Reshaping a minibinder against a putative bacterial transcriptional regulator

Our target is a putative transcriptional regulator from bacteria: MVRNFPEPEIFTLNCPTQQVLDIIGNKWSVIVLYCLAYGSKRYTQIQRRIEGISQKVLTQTLRNLERNGLIERKTNLQSSVGIEYSLTVLGESLIETLLEIADWSRVNFEEVCTARDLYDENN

We start from this 69-residue minibinder: ESKLELFLRAQKDPNMTEADMEDFFKRNFGFPPGDYDDSDWFKSLSEEERDEFKDGFFDFLWNVEDRAQ

None of these binders has been made or tested, so every structure and outcome is a prediction.

Our first candidate puts Asn63Asp in the binder's fourth helix, and predicted affinity rises over the starting design. Asn63 only grazes the target's Arg73, whereas aspartate forms a salt bridge with it. Adding a complementary charge at nearly the same size probably explains the gain. This becomes the working design.

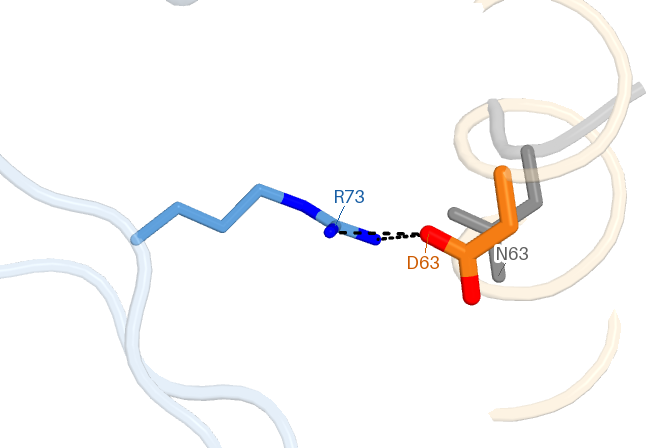
Asn63Asp beside target Arg73, with the old side chain gray, the new one orange and the target blue. Dashes in these pictures mark polar contacts in a single prediction; only those that persist from model to model count as bonds in the text.

Next, Asp55Ser is expected to weaken the complex greatly. Asp55, also in helix four, forms a salt bridge with the target's Arg42, rests against its Val81, and hydrogen-bonds to both backbone and side chain of its Thr44. With serine, the binder has no reliable placement. A short, neutral hydroxyl apparently cannot sustain that network.

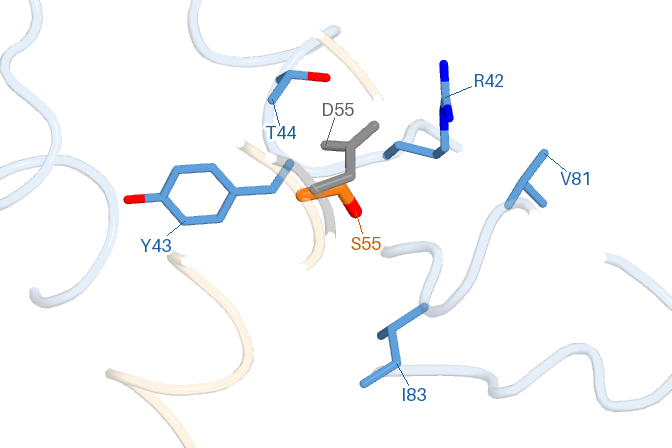
Asp55Ser with target Arg42, Thr44 and Val81.

Making Phe58Trp and Glu65Trp together in helix four hurts predicted binding badly. Phe58 lies against the target's Tyr43 and Gln55, while Glu65 pairs with its Arg63. No convincing complex emerges with the tryptophans. Crowding or lost charge could be responsible, but we cannot separate the mutations.

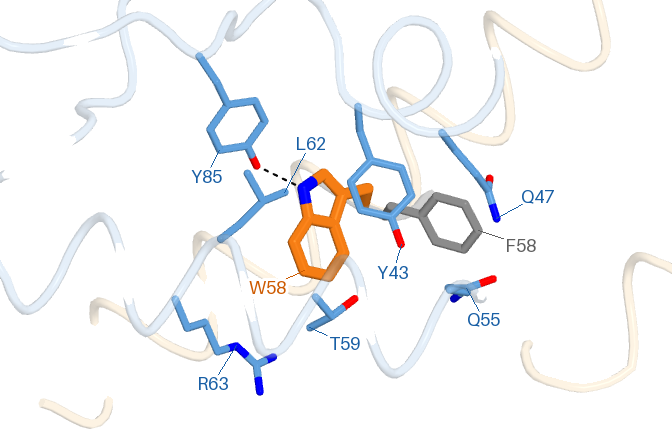
Phe58Trp with target Tyr43, Gln55, Thr59 and Tyr85.

The candidate with Gly56Ile and Asp59Gly is predicted to bind less avidly than the working design. In this same helix, isoleucine merely trades a glancing contact with target Val81 for one with Ser80. Glycine gives up Asp59's salt bridge to target Arg73 and its packing against Ile83, which seems the likelier cost.

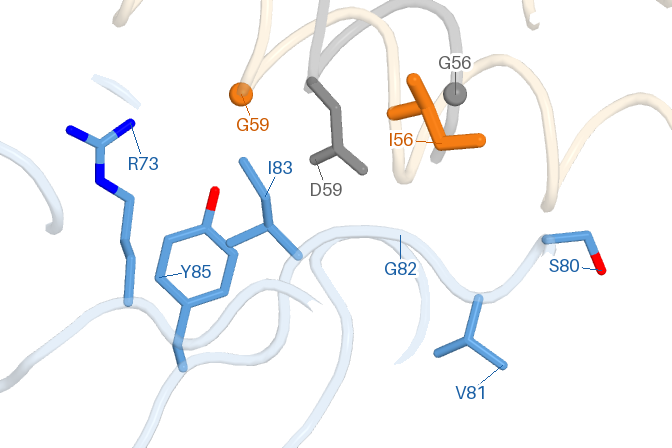
Gly56Ile and Asp59Gly with target Arg73, Ser80, Val81 and Ile83.

With Asp55Thr on the binder, computed affinity falls far below that of the working design. As with serine, aspartate's bonds to target Arg42 and Thr44 give way to an uncertain binding position. Neither hydroxyl side chain will do, which suggests that this site needs the carboxylate.

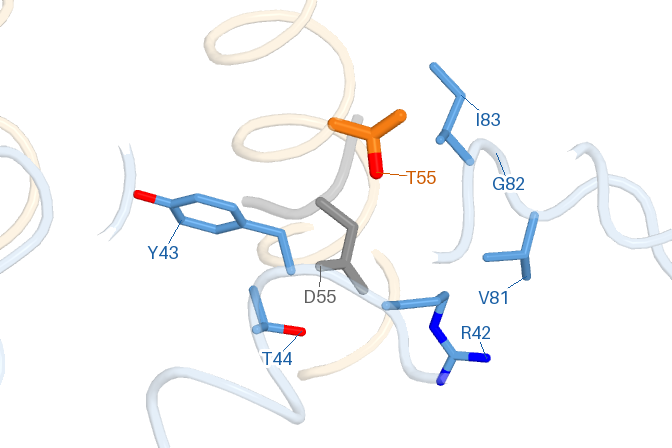
Asp55Thr with target Arg42, Thr44 and Val81.

Glu52Gly with Glu65Asp, both in helix four, is expected to weaken the complex. Glycine drops Glu52's light contacts with target Ser80 and Val81. Asp65 keeps the salt bridge to target Arg63 but loses glutamate's packing against it. Both replacements also favor helices less, so either could contribute.

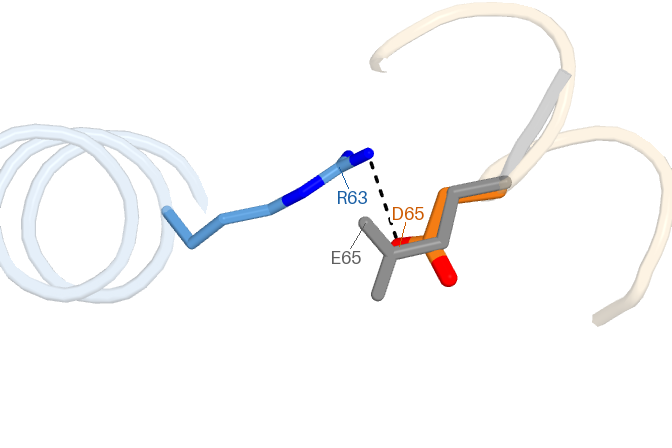
Glu65Asp with target Arg63.

The Asp59His mutation hurts modelled binding. Histidine lies against the target's Ile83 and Tyr85, but the salt bridge to its Arg73 disappears, as does the one from the binder's Asp63. The added packing apparently cannot repay the lost charge pairing.

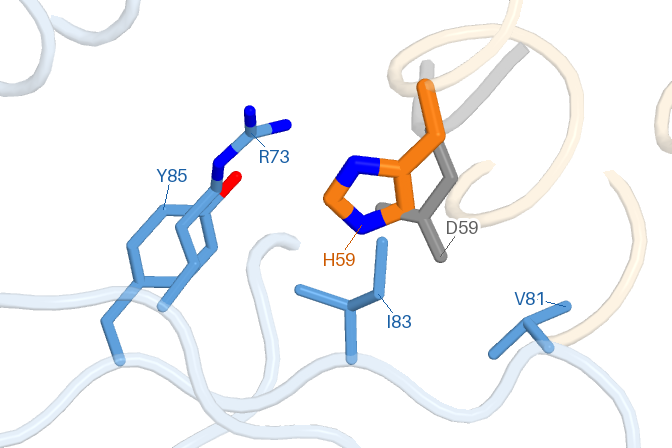
Asp59His with target Arg73, Ile83 and Tyr85.

The candidate carrying Glu47Asn and Phe58Thr is expected to bind less tightly than the working design. It removes the helix-four charge that pairs with target Arg48 and the ring that meets target Tyr43 and Gln55. Its placement is too uncertain for us to read new contacts or assign the loss to one mutation.

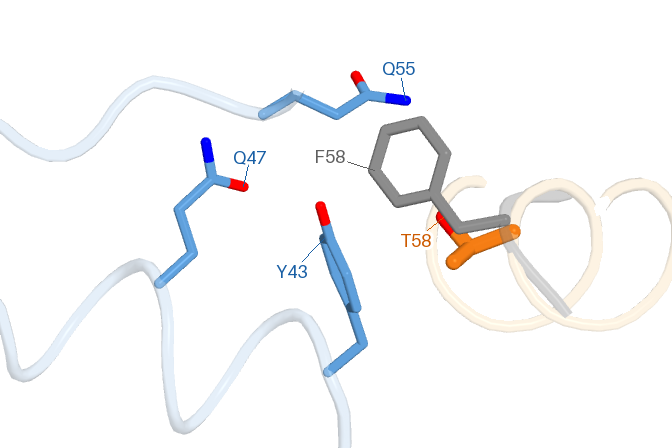
Phe58Thr with target Tyr43, Gln47 and Gln55.

Put Gln11Ile and Asp66Tyr on the binder, and predicted affinity drops steeply. Gln11, in helix one, has no lasting target contact, while Asp66, in helix four, forms a salt bridge with target Arg63. Losing that bridge is a plausible cause, though the mutations come together and yield no dependable arrangement to inspect.

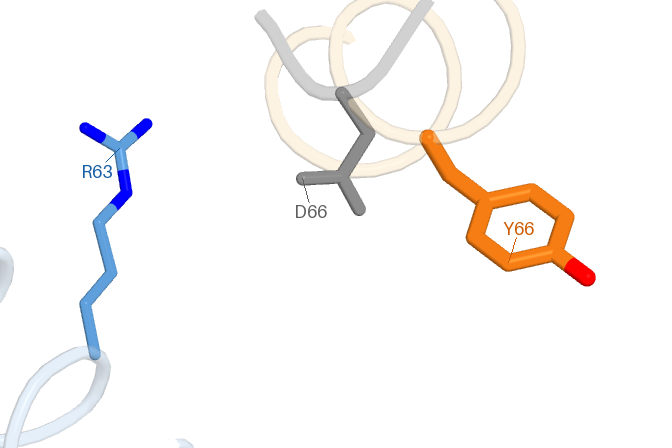
Asp66Tyr with target Arg63.

Lys12Arg with Glu47Trp is expected to leave the complex about as strong as before, so we keep the working design. In helix one, arginine loses Lys12's hydrogen bond to the backbone of target Ser80. Tryptophan only brushes target Arg48, where Glu47 makes a salt bridge. These contacts may be dispensable, which would point toward Phe58Thr as the costlier half of the earlier pair.

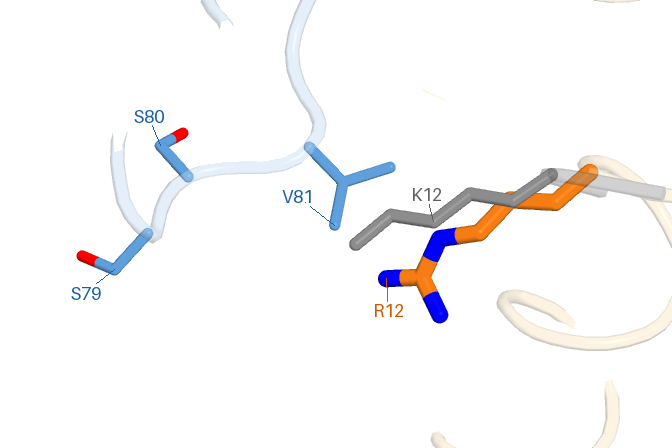
Lys12Arg with target Ser79, Ser80 and Val81.

Combining Asp37Glu and Asp59Glu helps predicted binding. Binder position 37 sits in a loop, with no persistent target contact before or after. Glu59 keeps the salt bridge to target Arg73 and the packing on Ile83, and now also reaches the target's Val81 and Tyr85, hydrogen-bonding to the tyrosine. The binder's Phe58 gains contact with target Thr59 and Tyr85 too. The extra reach at 59 is the likely explanation, although it is not isolated. Both mutations enter the working design.

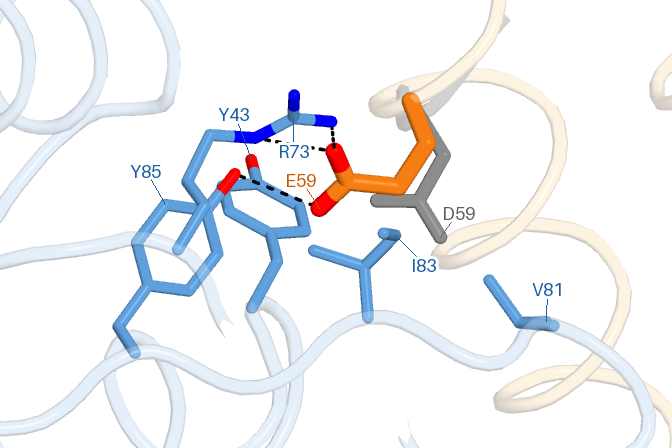
Asp59Glu with target Arg73, Val81, Ile83 and Tyr85.

The candidate with Leu61Ser and Asp66Tyr is predicted to bind less avidly than this new working design. In helix four, serine loses Leu61's faint contact with target Gln55. Tyrosine replaces the salt bridge to target Arg63 with a passing touch, and the binder's Glu65 stops packing against that arginine. Suspicion again falls on Asp66Tyr, but again it has company.

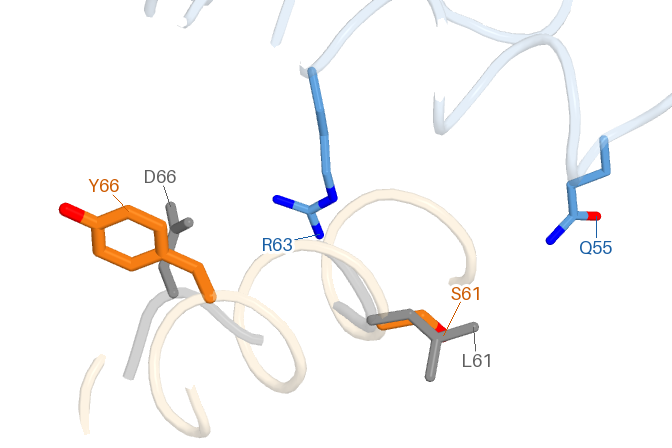
Leu61Ser and Asp66Tyr with target Gln55 and Arg63.

With Glu59Gln on the binder, computed affinity decreases sharply. Glutamine is about glutamate's size but neutral. The salt bridge to target Arg73 becomes a hydrogen bond, and contacts with target Val81 and Tyr85 vanish, while packing on Ile83 remains. Alongside glycine and histidine, this argues that negative charge matters here.

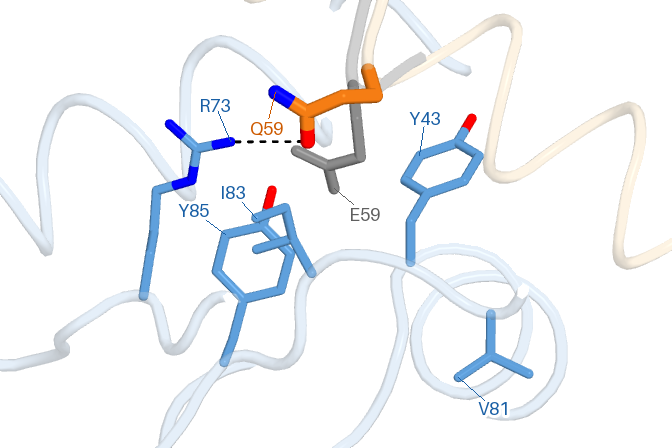
Glu59Gln with target Arg73, Val81, Ile83 and Tyr85.

Glu52Gln with Phe58Tyr is expected to weaken the complex. Gln52 only skims the surface where Glu52 now hydrogen-bonds to target Ser80. Tyr58 stays against the target's Tyr43 but exchanges its Thr59 and Tyr85 for Gln55, and the binder's Glu59 also loses packing on Tyr85. Either mutation might be responsible.

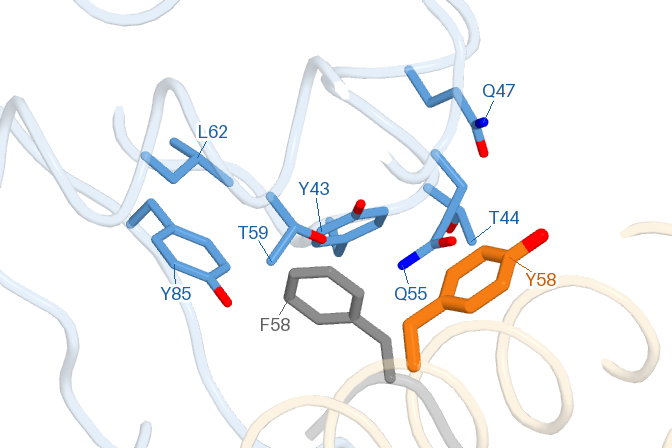
Phe58Tyr with target Tyr43, Gln55, Thr59 and Tyr85.

The Trp62Glu mutation severely hurts modelled binding. From helix four, Trp62 nestles among the target's Leu62, Arg63, Arg73 and Tyr85. With glutamate, no trustworthy binding position appears. Even between two arginines, a charge seems a poor substitute for a broad aromatic surface.

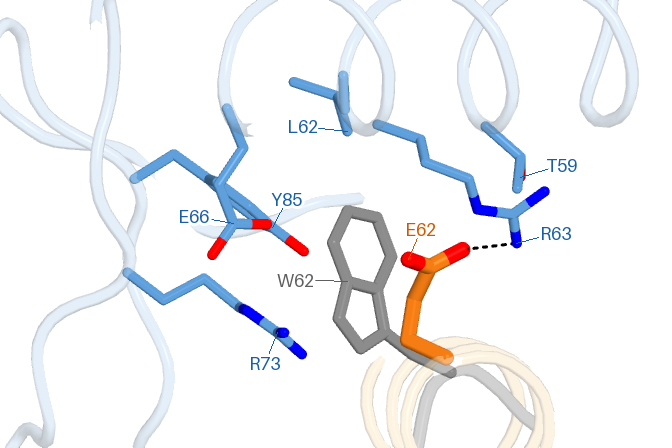
Trp62Glu with target Leu62, Arg63, Arg73 and Tyr85.

The Trp62Tyr candidate is predicted to bind about as well as the working design. Tyrosine retains the packing against target Arg63 and Arg73 and the backbone hydrogen bond to Arg63. It loses the target's Leu62 and Tyr85 but hydrogen-bonds to its Glu66, while the binder's Phe58 picks up Leu62. A smaller ring apparently suffices, though with no gain we keep tryptophan.

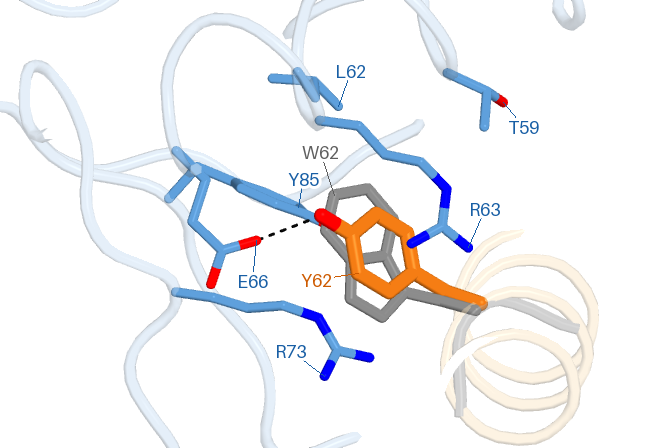
Trp62Tyr with target Leu62, Arg63, Glu66 and Arg73.

With Phe58Tyr alone on the binder, predicted affinity decreases. The ring again keeps target Tyr43 and leaves Thr59 and Tyr85 for Gln55. So this mutation is costly even without Glu52Gln, perhaps because the added hydroxyl fits poorly where the plain ring sits.

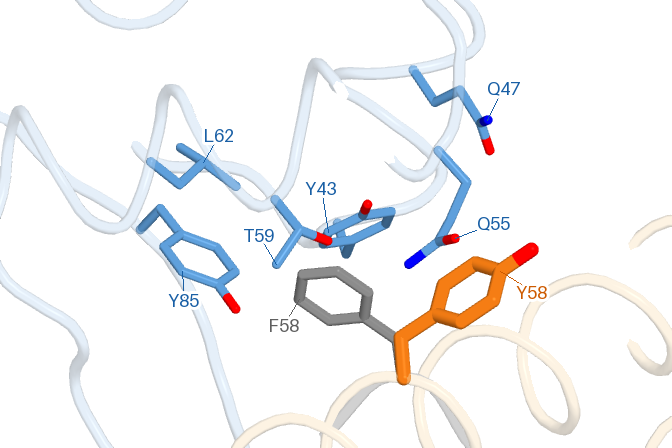
Phe58Tyr with target Tyr43, Gln55, Thr59 and Tyr85.

Making Glu18Met and Leu61Lys together helps computed binding, and both join the working design. Binder position 18, in helix two, has no stable target contact either way. Lys61, like leucine, only grazes target Gln55, and the binder's Phe58 actually loses its packing on target Tyr85. The contacts do not explain this gain, and neither mutation can take sole credit.

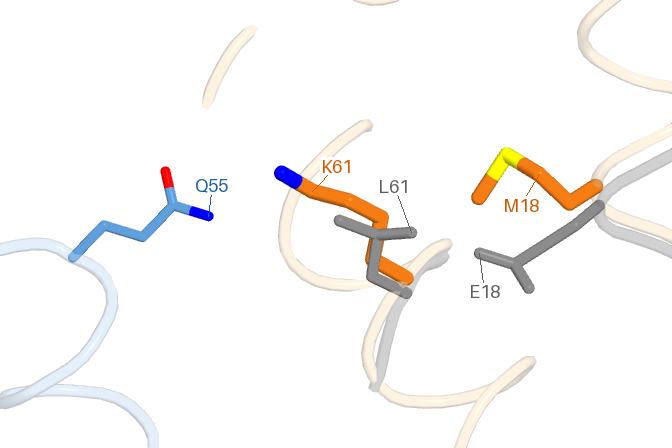
Glu18Met and Leu61Lys, with target Gln55.

That candidate is the best overall. It carries Glu18Met, Asp37Glu, Asp59Glu, Leu61Lys and Asn63Asp, has a confidently modelled interface, and is predicted to bind far better than the starting design.

Here is its sequence: ESKLELFLRAQKDPNMTMADMEDFFKRNFGFPPGDYEDSDWFKSLSEEERDEFKDGFFEFKWDVEDRAQ

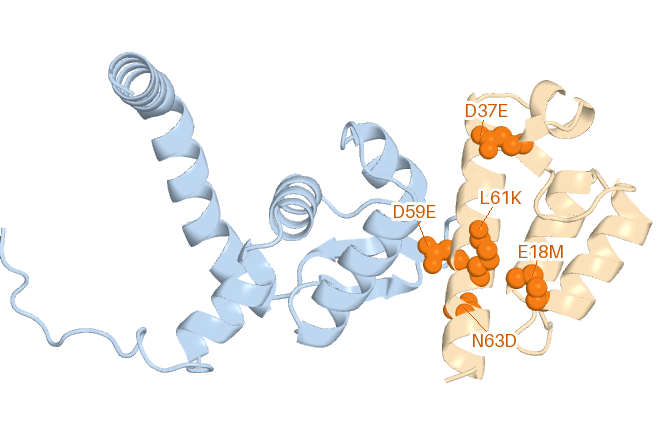
The whole final complex, with the target pale blue, the binder pale orange and side chains that differ from the start as orange spheres.

So what does this target want? The predictions favor a helix that offers acidic side chains to the target's arginines, around an aromatic center. On the binder, that means aspartate at 55 for target Arg42 and Thr44, and glutamate at 59 with aspartate at 63 for target Arg73. The binder's Glu65 and Asp66 pair with target Arg63 and seem worth keeping, though that evidence comes from paired mutations. Binder Asp51 pairs with target Arg48 but is never varied.

At the center, the predictions favor phenylalanine at binder position 58 and tryptophan or tyrosine at 62. They count against neutral replacements at 55 or 59, an added hydroxyl at 58, and an acid in place of the ring at 62. Negative charge appears to help where it reaches an arginine while leaving the aromatic packing in place.